Designing a minibinder against a Ferrovum ribbon-helix-helix protein

The surface that the binder came to cover was mostly helical, with a loop at one edge. It belonged to a ribbon-helix-helix domain-containing protein from Ferrovum sp., and the sequence used may be only one domain of that protein.

Target sequence: MNDETNDQVHGMTEKEAVAIALLSDETHSASALAADLANKLWPDEMASDETPHRRRQNLLLAANGIFAKMRTKGLCEGDSATGYRMTEKGRNAKIMQTRPNTDRTAVQRNARLKERLVAGGGVRMSINLDGERVKKLDAIIESGDAETRSDAIRRLIDKGAQSESQS

The starting binder, 89 residues long: MKKIILKNEKGEEVEREYSPQHEKEVEKLIILLKKLGIKNYKEVIYEVFEMMGIIFMPSPEILFRAAYMVLLDKSPELAEKLKELWNEI

Structure prediction before any mutation:
Amino acid sequence: MNDETNDQVHGMTEKEAVAIALLSDETHSASALAADLANKLWPDEMASDETPHRRRQNLLLAANGIFAKMRTKGLCEGDSATGYRMTEKGRNAKIMQTRPNTDRTAVQRNARLKERLVAGGGVRMSINLDGERVKKLDAIIESGDAETRSDAIRRLIDKGAQSESQS
Amino acid sequence: MKKIILKNEKGEEVEREYSPQHEKEVEKLIILLKKLGIKNYKEVIYEVFEMMGIIFMPSPEILFRAAYMVLLDKSPELAEKLKELWNEI
């Protein structure tokens, strides 16, 4: 039934449509673009602290490959070293794909928060803590030394690193 | 650094440099692409290096992973054949 590539709209695949939204008339770092695209295309894998580093690299490779392919189609220009910017052809394709009814969810908002964290070299992780350690975190919050359990953990990490350098 | 002459998307010859730690894998990739009958292997390798360019301090195995992804986009059959040959050698 669908002999033509039904994932392509206006000469772009669905992944390219997400990617073109990240481009502008200004040049953007290829590394930043790849990270942003990977977080939009595979938010759960990119956000999970259990995802292996090698797997994250593969997702970044795939994302960068999408921008390289878009360049061969004339939708953007540049390279991995200088970064990418949208061409006139790319701008026209972006305009033509503009559709109403973009579904934004709480999952998408959480993914954007994670994107900012990962771009800064951080990670979002899940850990299992026993009740005794949870009580210790809550005691730190109660004392006013932290506002959240996450803040308490960050403070404990910083304090522990300081103690190691002073030893 | 090792040097290689490749072809960009405009068909122009371009020189690229790569880490000596990747030399064995680059040579293996060239041999396998030729064995698969891919006449434009220099363009394929150019795309592989472009894809890898955002990876900080890539391991030698990244070359194969990028090559697989580049071929998968062009011909899933060729990508699977590359994977089979790569693992056998």
């Amino acid at each position: 039934m669908n002999d033509e590539t039904n994932d392509q709209v206006h000469g772009m695949t669905e992944k390219e449509a997400v990617a073109i939204a990240l481009l502008s008339d200004e040049t953007h770092s290829a590394s930043a673009l790849a990270a942003d695209l990977a977080n939009k295309l595979w938010p759960d894998e990119m956000a999970s602290d259990e995802t292996p580093h090698r797997r994250r690299q593969n997702l970044l490779l795939a994302a960068n490959g999408i921008f390289a392919k878009m360049r061969t189609k004339g939708l953007c220009e540049g390279d991995s070293a200088t970064g990418y910017r949208m061409t006139e052809k790319g701008r026209n394709a972006k305009i033509m794909q503009t559709r109403p009814n973009t579904d934004r969810t709480a999952v998408q908002r959480n993914a954007r928060l994670k994107e900012r964290l990962v771009a800064g070299g951080g990670v979002r992780m899940s850990i299992n803590l026993d009740g005794e350690r949870v009580k210790k975190l809550d005691a730190i919050i109660e004392s006013g030394d932290a506002e959240t359990r996450s803040d308490a953990i960050r403070r404990l990490i910083d304090k522990g690193a300081q103690s190691e350098s002073q030893s | 650094m090792k040097k290689i002459i490749l072809k960009n998307e405009k068909g122009e010859e371009v020189e690229r440099e790569y880490s000596p730690q990747h030399e064995k894998e680059v040579e293996k990739l060239i041999i396998l692409l030729k064995k698969l009958g891919i006449k434009n292997y220099k363009e394929v390798i150019y795309e592989v290096f472009e894809m890898m360019g955002i990876i900080f301090m890539p391991s030698p195995e990244i070359l194969f992973r990028a090559a697989y992804m580049v071929l998968l986009d062009k011909s899933p059959e060729l990508a699977e054949k590359l994977k089979e040959l790569w693992n056998e050698i």

The target's helices supplied A30, S31, A34 and a stretch from R54 to T72, while its loop supplied G78 to A81. All structures and binding changes described here were computational predictions, not observations. Each variant was made from, and compared with, the best design so far, called the parent sequence. Changes always refer to binder positions. The starting binder could not be placed reliably on the target, so its residues had no assignable contacts.

1. The variant combined N to D at position 40 and I to E at position 54, both in loops, with E to D at position 50 in the second helix. Carrying these changes, it was predicted to be a weaker binder than the parent sequence. Its placement remained uncertain, and the loss could not be traced to any one change.

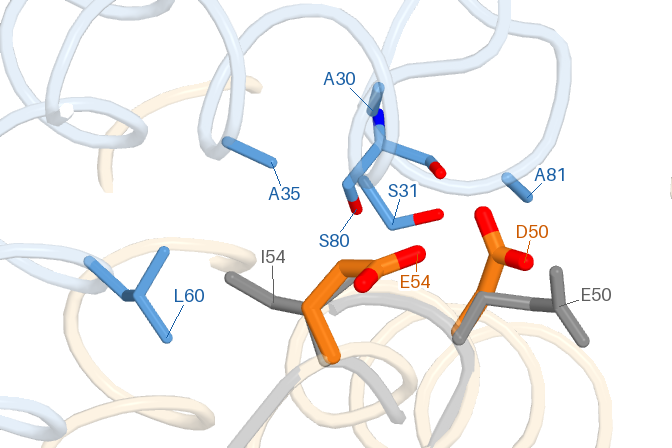
The changes at positions 50 and 54 near target A30, S31, L60 and S80, with old side chains in gray, new ones in orange and target residues in blue. The close-ups each come from a single predicted structure, whose polar contacts are dashed; the text goes by what most predictions agree on, which may be fewer bonds.

2. D to E at position 73 lengthened an acidic side chain in the third helix. The variant's predicted engagement with the target remained about steady. No reliable binding geometry emerged, and the parent sequence was kept.

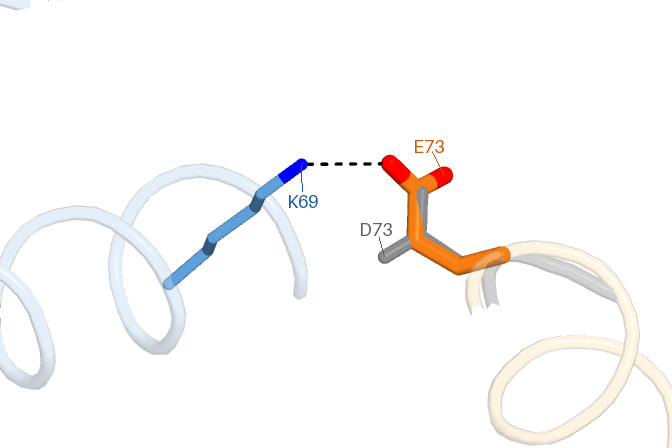
D to E at position 73, near target K69.

3. D to F at position 73 exchanged the same acid for an aromatic ring. Binding after this change was reduced, according to the prediction. With the complex still unresolved, there were no contacts to explain why.

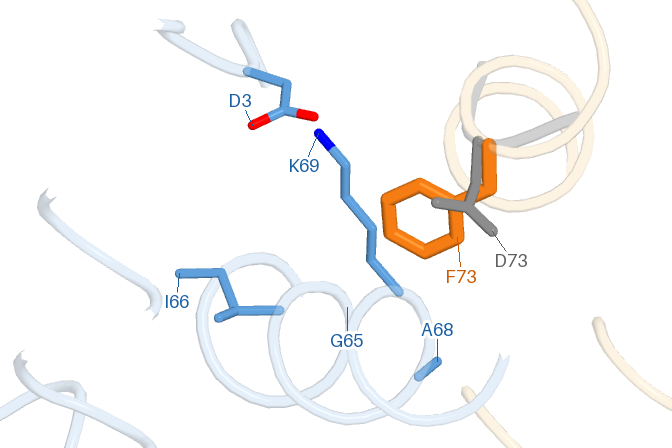
D to F at position 73, near target G65, A68 and K69.

4. I to V at position 54 shortened a hydrophobic loop residue by one carbon. The modelled complex appeared less stable than that of the parent sequence. A smaller nonpolar surface may have mattered, but the binder's placement was too doubtful to tell.

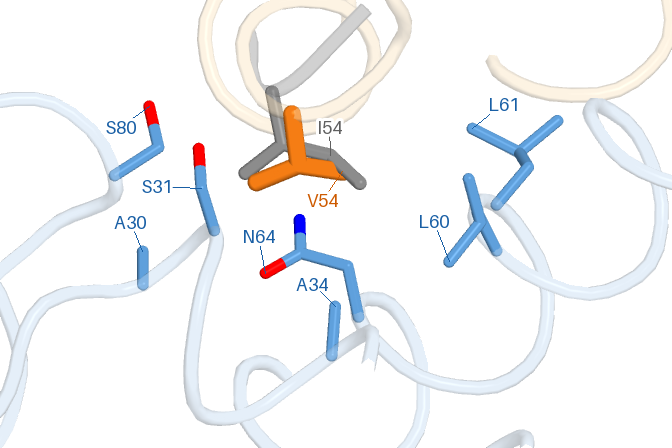
I to V at position 54, near target A30, S31, L60, N64 and S80.

5. This variant introduced acids through M to E at position 51 in the second helix, I to D at position 54 in the following loop, and R to E at position 65 in the third helix. The computed verdict was that they destabilized binding. Together they removed hydrophobic surface and added negative charge, but no dependable interface showed which mattered.

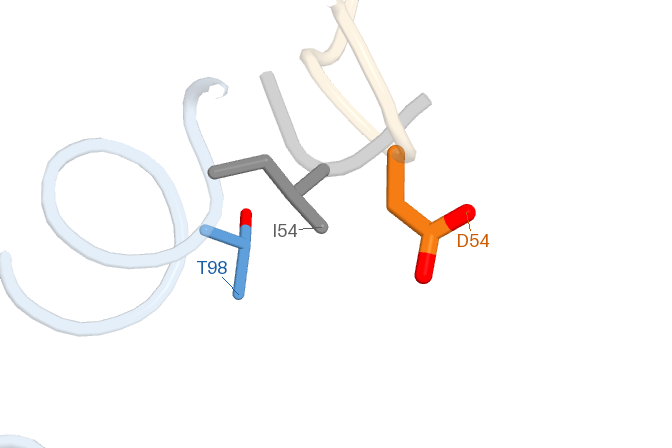
I to D at position 54, near target T98.

6. I to P at position 55 put a rigid residue into the same loop. Carrying it, the binder was expected to be weaker than the parent sequence. Proline restricts the backbone and lacks an amide hydrogen, either of which might have disturbed the loop, though no contacts could be assigned.

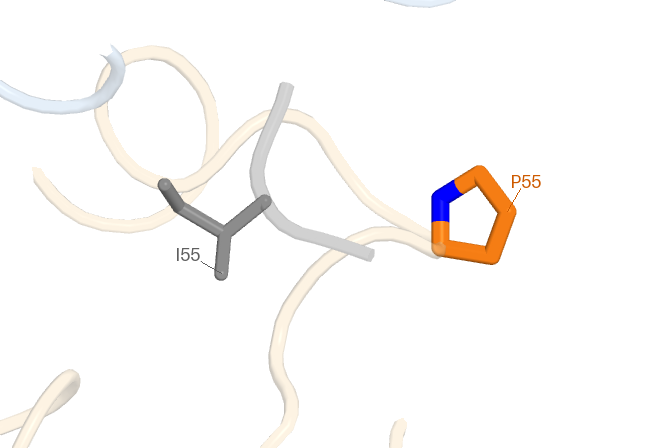
I to P at position 55, with no target residue close enough to be drawn.

7. M to I at position 52, in the second helix, came with E to D at position 61 and R to L at position 65, both in the third. The variant's predicted engagement with the target faded. It had no settled position on the target, and the three effects could not be separated.

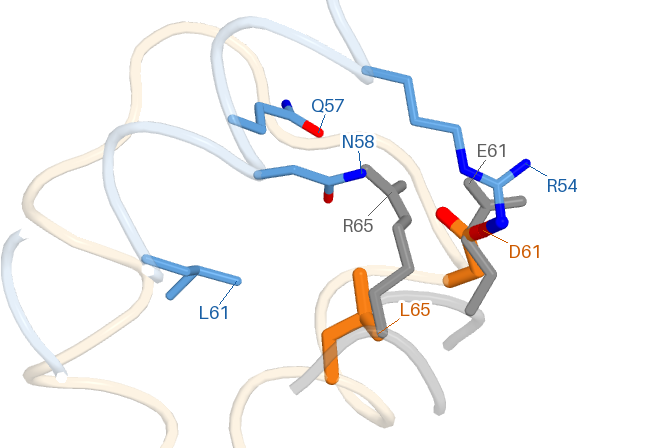
The changes at positions 61 and 65, near target R54, Q57, N58 and L61.

8. R to I at position 65 replaced a long, positive side chain with a branched hydrocarbon. Predicted binding was reduced. The geometry again offered no explanation, but this change alone suggested that arginine suited the position better. The starting binder remained the parent sequence.

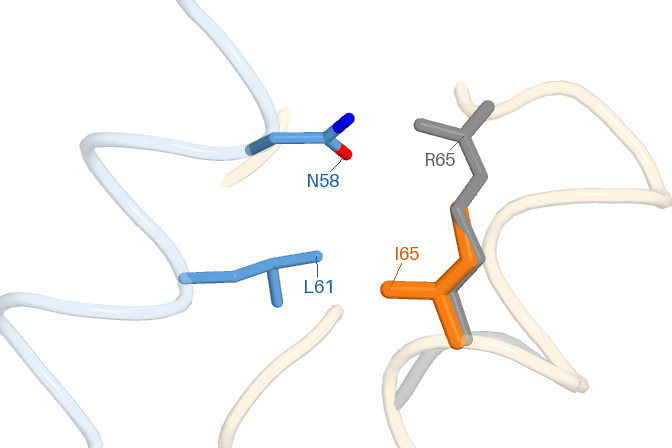
R to I at position 65, near target N58 and L61.

9. The variant combined E to D at position 50 in the second helix, S to N at position 59 in a loop, and E to K at position 88 in the fourth helix. The modelled complex appeared far more stable than that of the parent sequence, and the binder now had a well-defined position. Its D50 formed a salt bridge with target R71 and hydrogen bonds with target N64, S80 and Y84, despite the nearby negative charge of target D79. Binder N59 and K88 made no lasting contact. The short acid was thus a plausible anchor, but it was not tested alone and had also been present in the weaker variant 1. All three changes were carried forward.

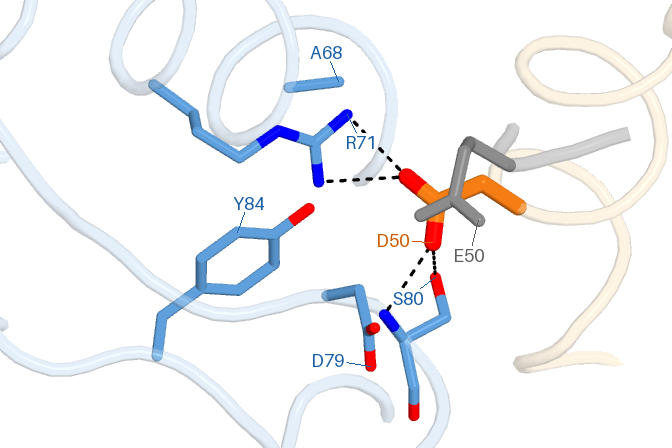
E to D at position 50, near target R71, D79, S80 and Y84.

10. E to R at position 9 reversed the charge of a loop residue that had rested against target R71 and formed a salt bridge with it. The change was predicted to stabilize binding. The new arginine paired with target D79, although it lay near the like charge of R71, and the binder shifted. Binder E47 now paired with target R71, binder M51 met target G65, and binder I54 met target S80. Binder D50 gave up its hydrogen bond to target N64 and part of its bonding to S80, and binder R65 lost a hydrogen bond to the backbone of target R54. The gain probably reflected this whole rearrangement, which gave both target R71 and D79 an oppositely charged partner. The variant became the parent sequence.

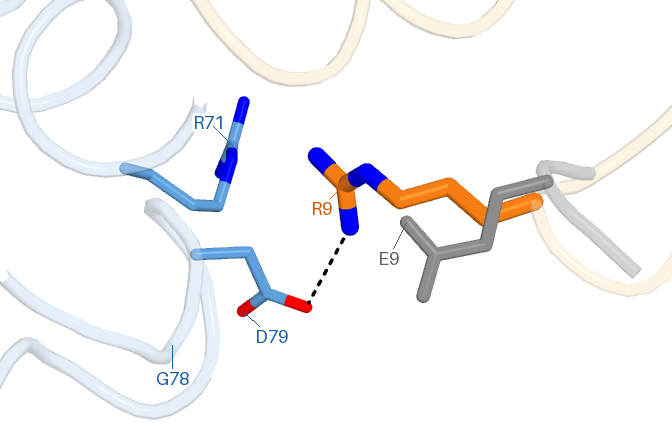
E to R at position 9, near target R71, G78 and D79.

11. M to R at position 51 replaced a helical residue that lay against target L61 and G65 and hydrogen-bonded through its backbone to target N64. Carrying this change, the binder was predicted to be about as strong as the parent sequence. The arginine kept the backbone bond and the G65 contact, and touched A68 in place of L61. Its long aliphatic stem probably stood in for methionine. The change was not kept.

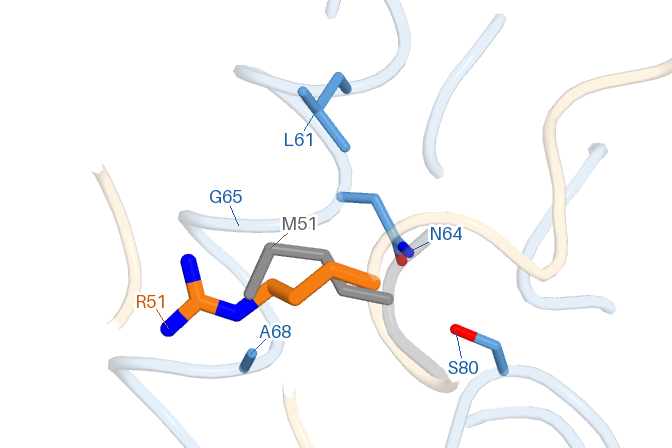
M to R at position 51, near target L61, N64, G65 and A68.

12. D to I at position 73 replaced an acid that only grazed target K69 and T72. The variant's predicted engagement with the target intensified. Isoleucine settled against target A68, K69 and T72, while binder M51 lost its contact with target L61. A compact hydrophobic group probably suited the methyl groups and lysine stem there. Hydrophobicity was not necessarily enough, since phenylalanine had fared worse, albeit in a different parent sequence. This change was carried forward.

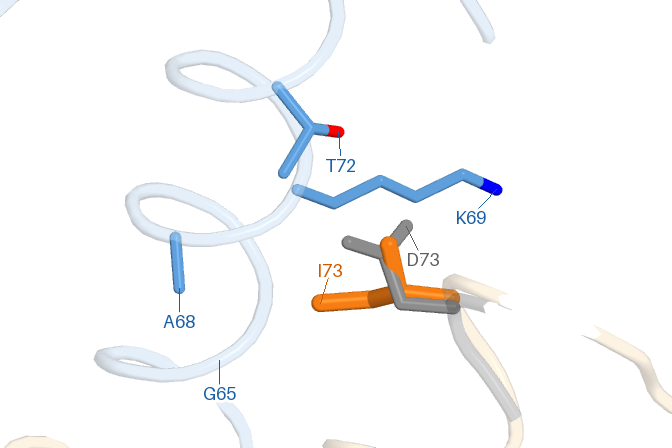
D to I at position 73, near target A68, K69 and T72.

13. I to K at position 55 altered a loop residue nestled against target Q57, L60 and L61. Predicted binding was greatly reduced, and the binder could no longer be placed reliably. The leucine-lined patch probably favored a branched nonpolar side chain and poorly accommodated a charge, a reading also consistent with the earlier loss with proline. The parent sequence was retained.

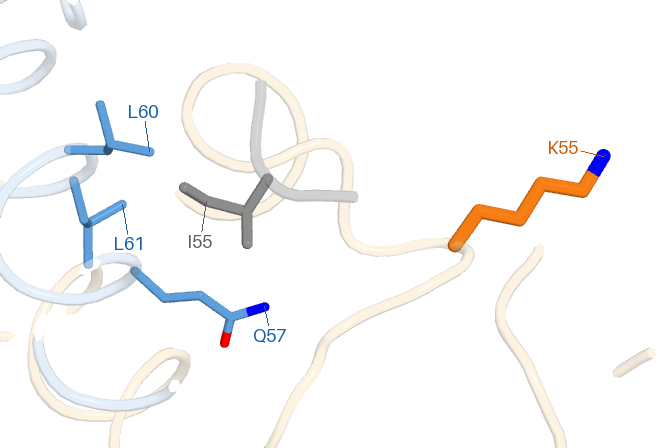
I to K at position 55, near target Q57, L60 and L61.

14. D to A at position 50 removed the acid that paired with target R71, sat near D79 and shared backbone-mediated hydrogen bonds with S80. The modelled complex appeared far less stable than that of the parent sequence. Alanine merely rested on target S80 and A81. Binder E47 also lost its salt bridge to R71, and binder M51 lost its bond to target N64. New packing by binder M51 and M69 did not compensate. This single change suggested that the aspartate organized a polar network worth more than the cost of lying near D79.

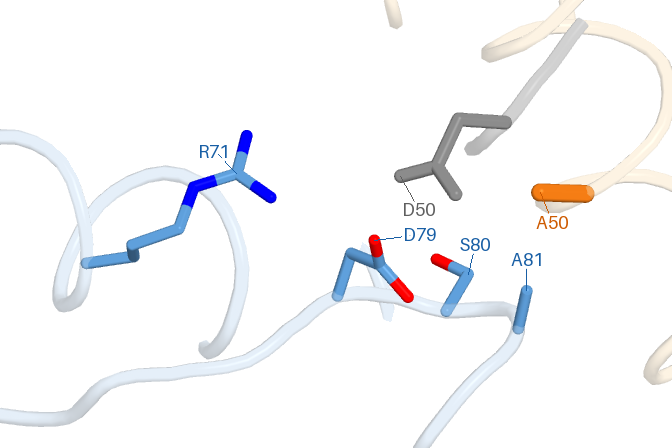
D to A at position 50, near target R71, D79, S80 and A81.

15. Three loop changes came together: P to D at position 20, P to D at position 58, and N to E at position 59. In the parent sequence, binder P20 had no lasting contact, P58 brushed target Q57, and N59 by now lay against target R54 and hydrogen-bonded to Q57. The computed verdict was destabilizing for binding. None of the new acids held a target contact. Binder F56 lost its backbone bond to Q57, binder D50 lost its salt bridge, and binder R65 approached the like charge of target R54. A disturbed loop may have unsettled the wider interface, though no single change could be blamed.

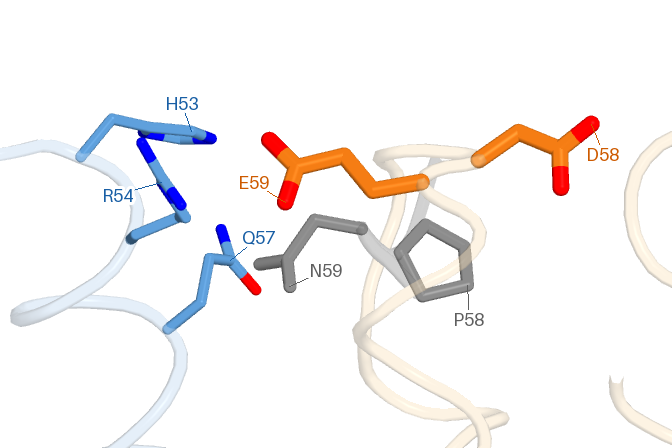
The changes at positions 58 and 59, near target H53, R54 and Q57.

16. The variant combined R to S at position 9, D to L at position 50, and I to V at position 55. The old residues had, respectively, paired with target D79, engaged target R71 and S80, and lain against target Q57, L60 and L61. Carrying these changes, the binder was predicted to be far weaker than the parent sequence, and its placement became uncertain. Losing the aspartate might have sufficed, given variant 14, so the separate effects of serine and valine remained unknown.

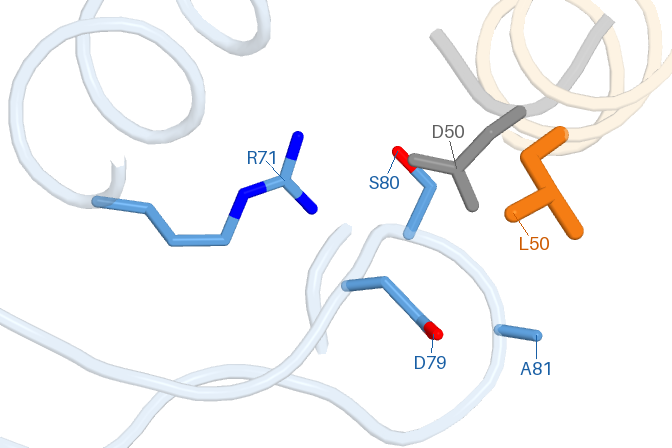
D to L at position 50, near target R71, D79, S80 and A81.

17. F to Y at position 56 and P to V at position 58, both in the loop, came with R to H at position 65. Binder F56 had bonded through its backbone to target Q57, P58 had brushed Q57, and R65 had lain against and hydrogen-bonded to target N58. The variant's predicted engagement faded sharply. Y56 and V58 held no steady contact, while H65 touched N58 without the hydrogen bond. Binder N59 lost its backbone bond to Q57, and binder D50 again lost its salt bridge. Weaker hydrogen bonding around target Q57 and N58 probably contributed, but the changes were not separated.

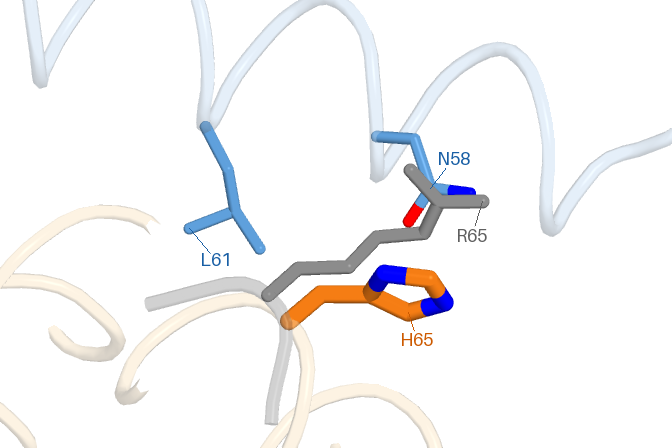
R to H at position 65, near target N58 and L61.

The best design overall was variant 12, which carried R9, D50, N59, I73 and K88 and was predicted to bind far better than the starting binder, with a well-defined interface.

Its sequence: MKKIILKNRKGEEVEREYSPQHEKEVEKLIILLKKLGIKNYKEVIYEVFDMMGIIFMPNPEILFRAAYMVLLIKSPELAEKLKELWNKI

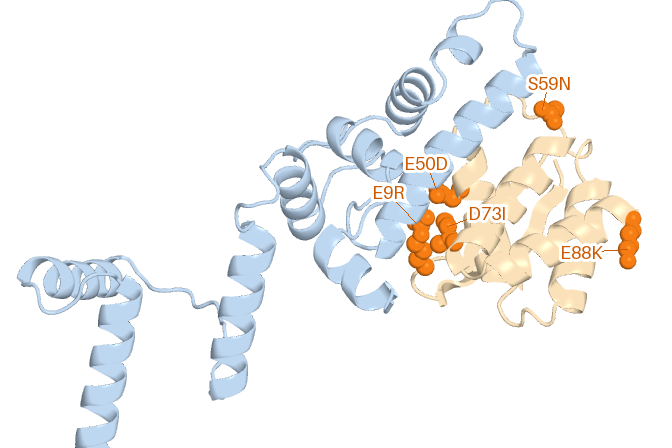
The final complex, with the target in pale blue, the binder in pale orange and the side chains that differ from the start as orange spheres.

At the target's loop edge, the predictions favored complementary charges: aspartate at binder position 50 and glutamate at 47 for target R71, and arginine at 9 for target D79. Along the target's helices they favored hydrophobic packing, with binder I54 against A30, S31, L60 and N64, I55 against L60 and L61, and I73 against A68, K69 and T72. Binder I62, A66 and M69 also covered target L61, though they were never varied, and position 51 accepted methionine or arginine.

The predicted interface was completed by polar contacts: the backbone of binder residues 56, 57 and 59 bonded to target Q57, binder E61 paired with target R54, and binder R65 bonded to target N58. Single changes argued against alanine at 50 and lysine at 55 and, less securely because the binder was then unplaced, against valine at 54, proline at 55, isoleucine at 65 and phenylalanine at 73. Combined changes suggested leaving the loop from 56 to 59 intact.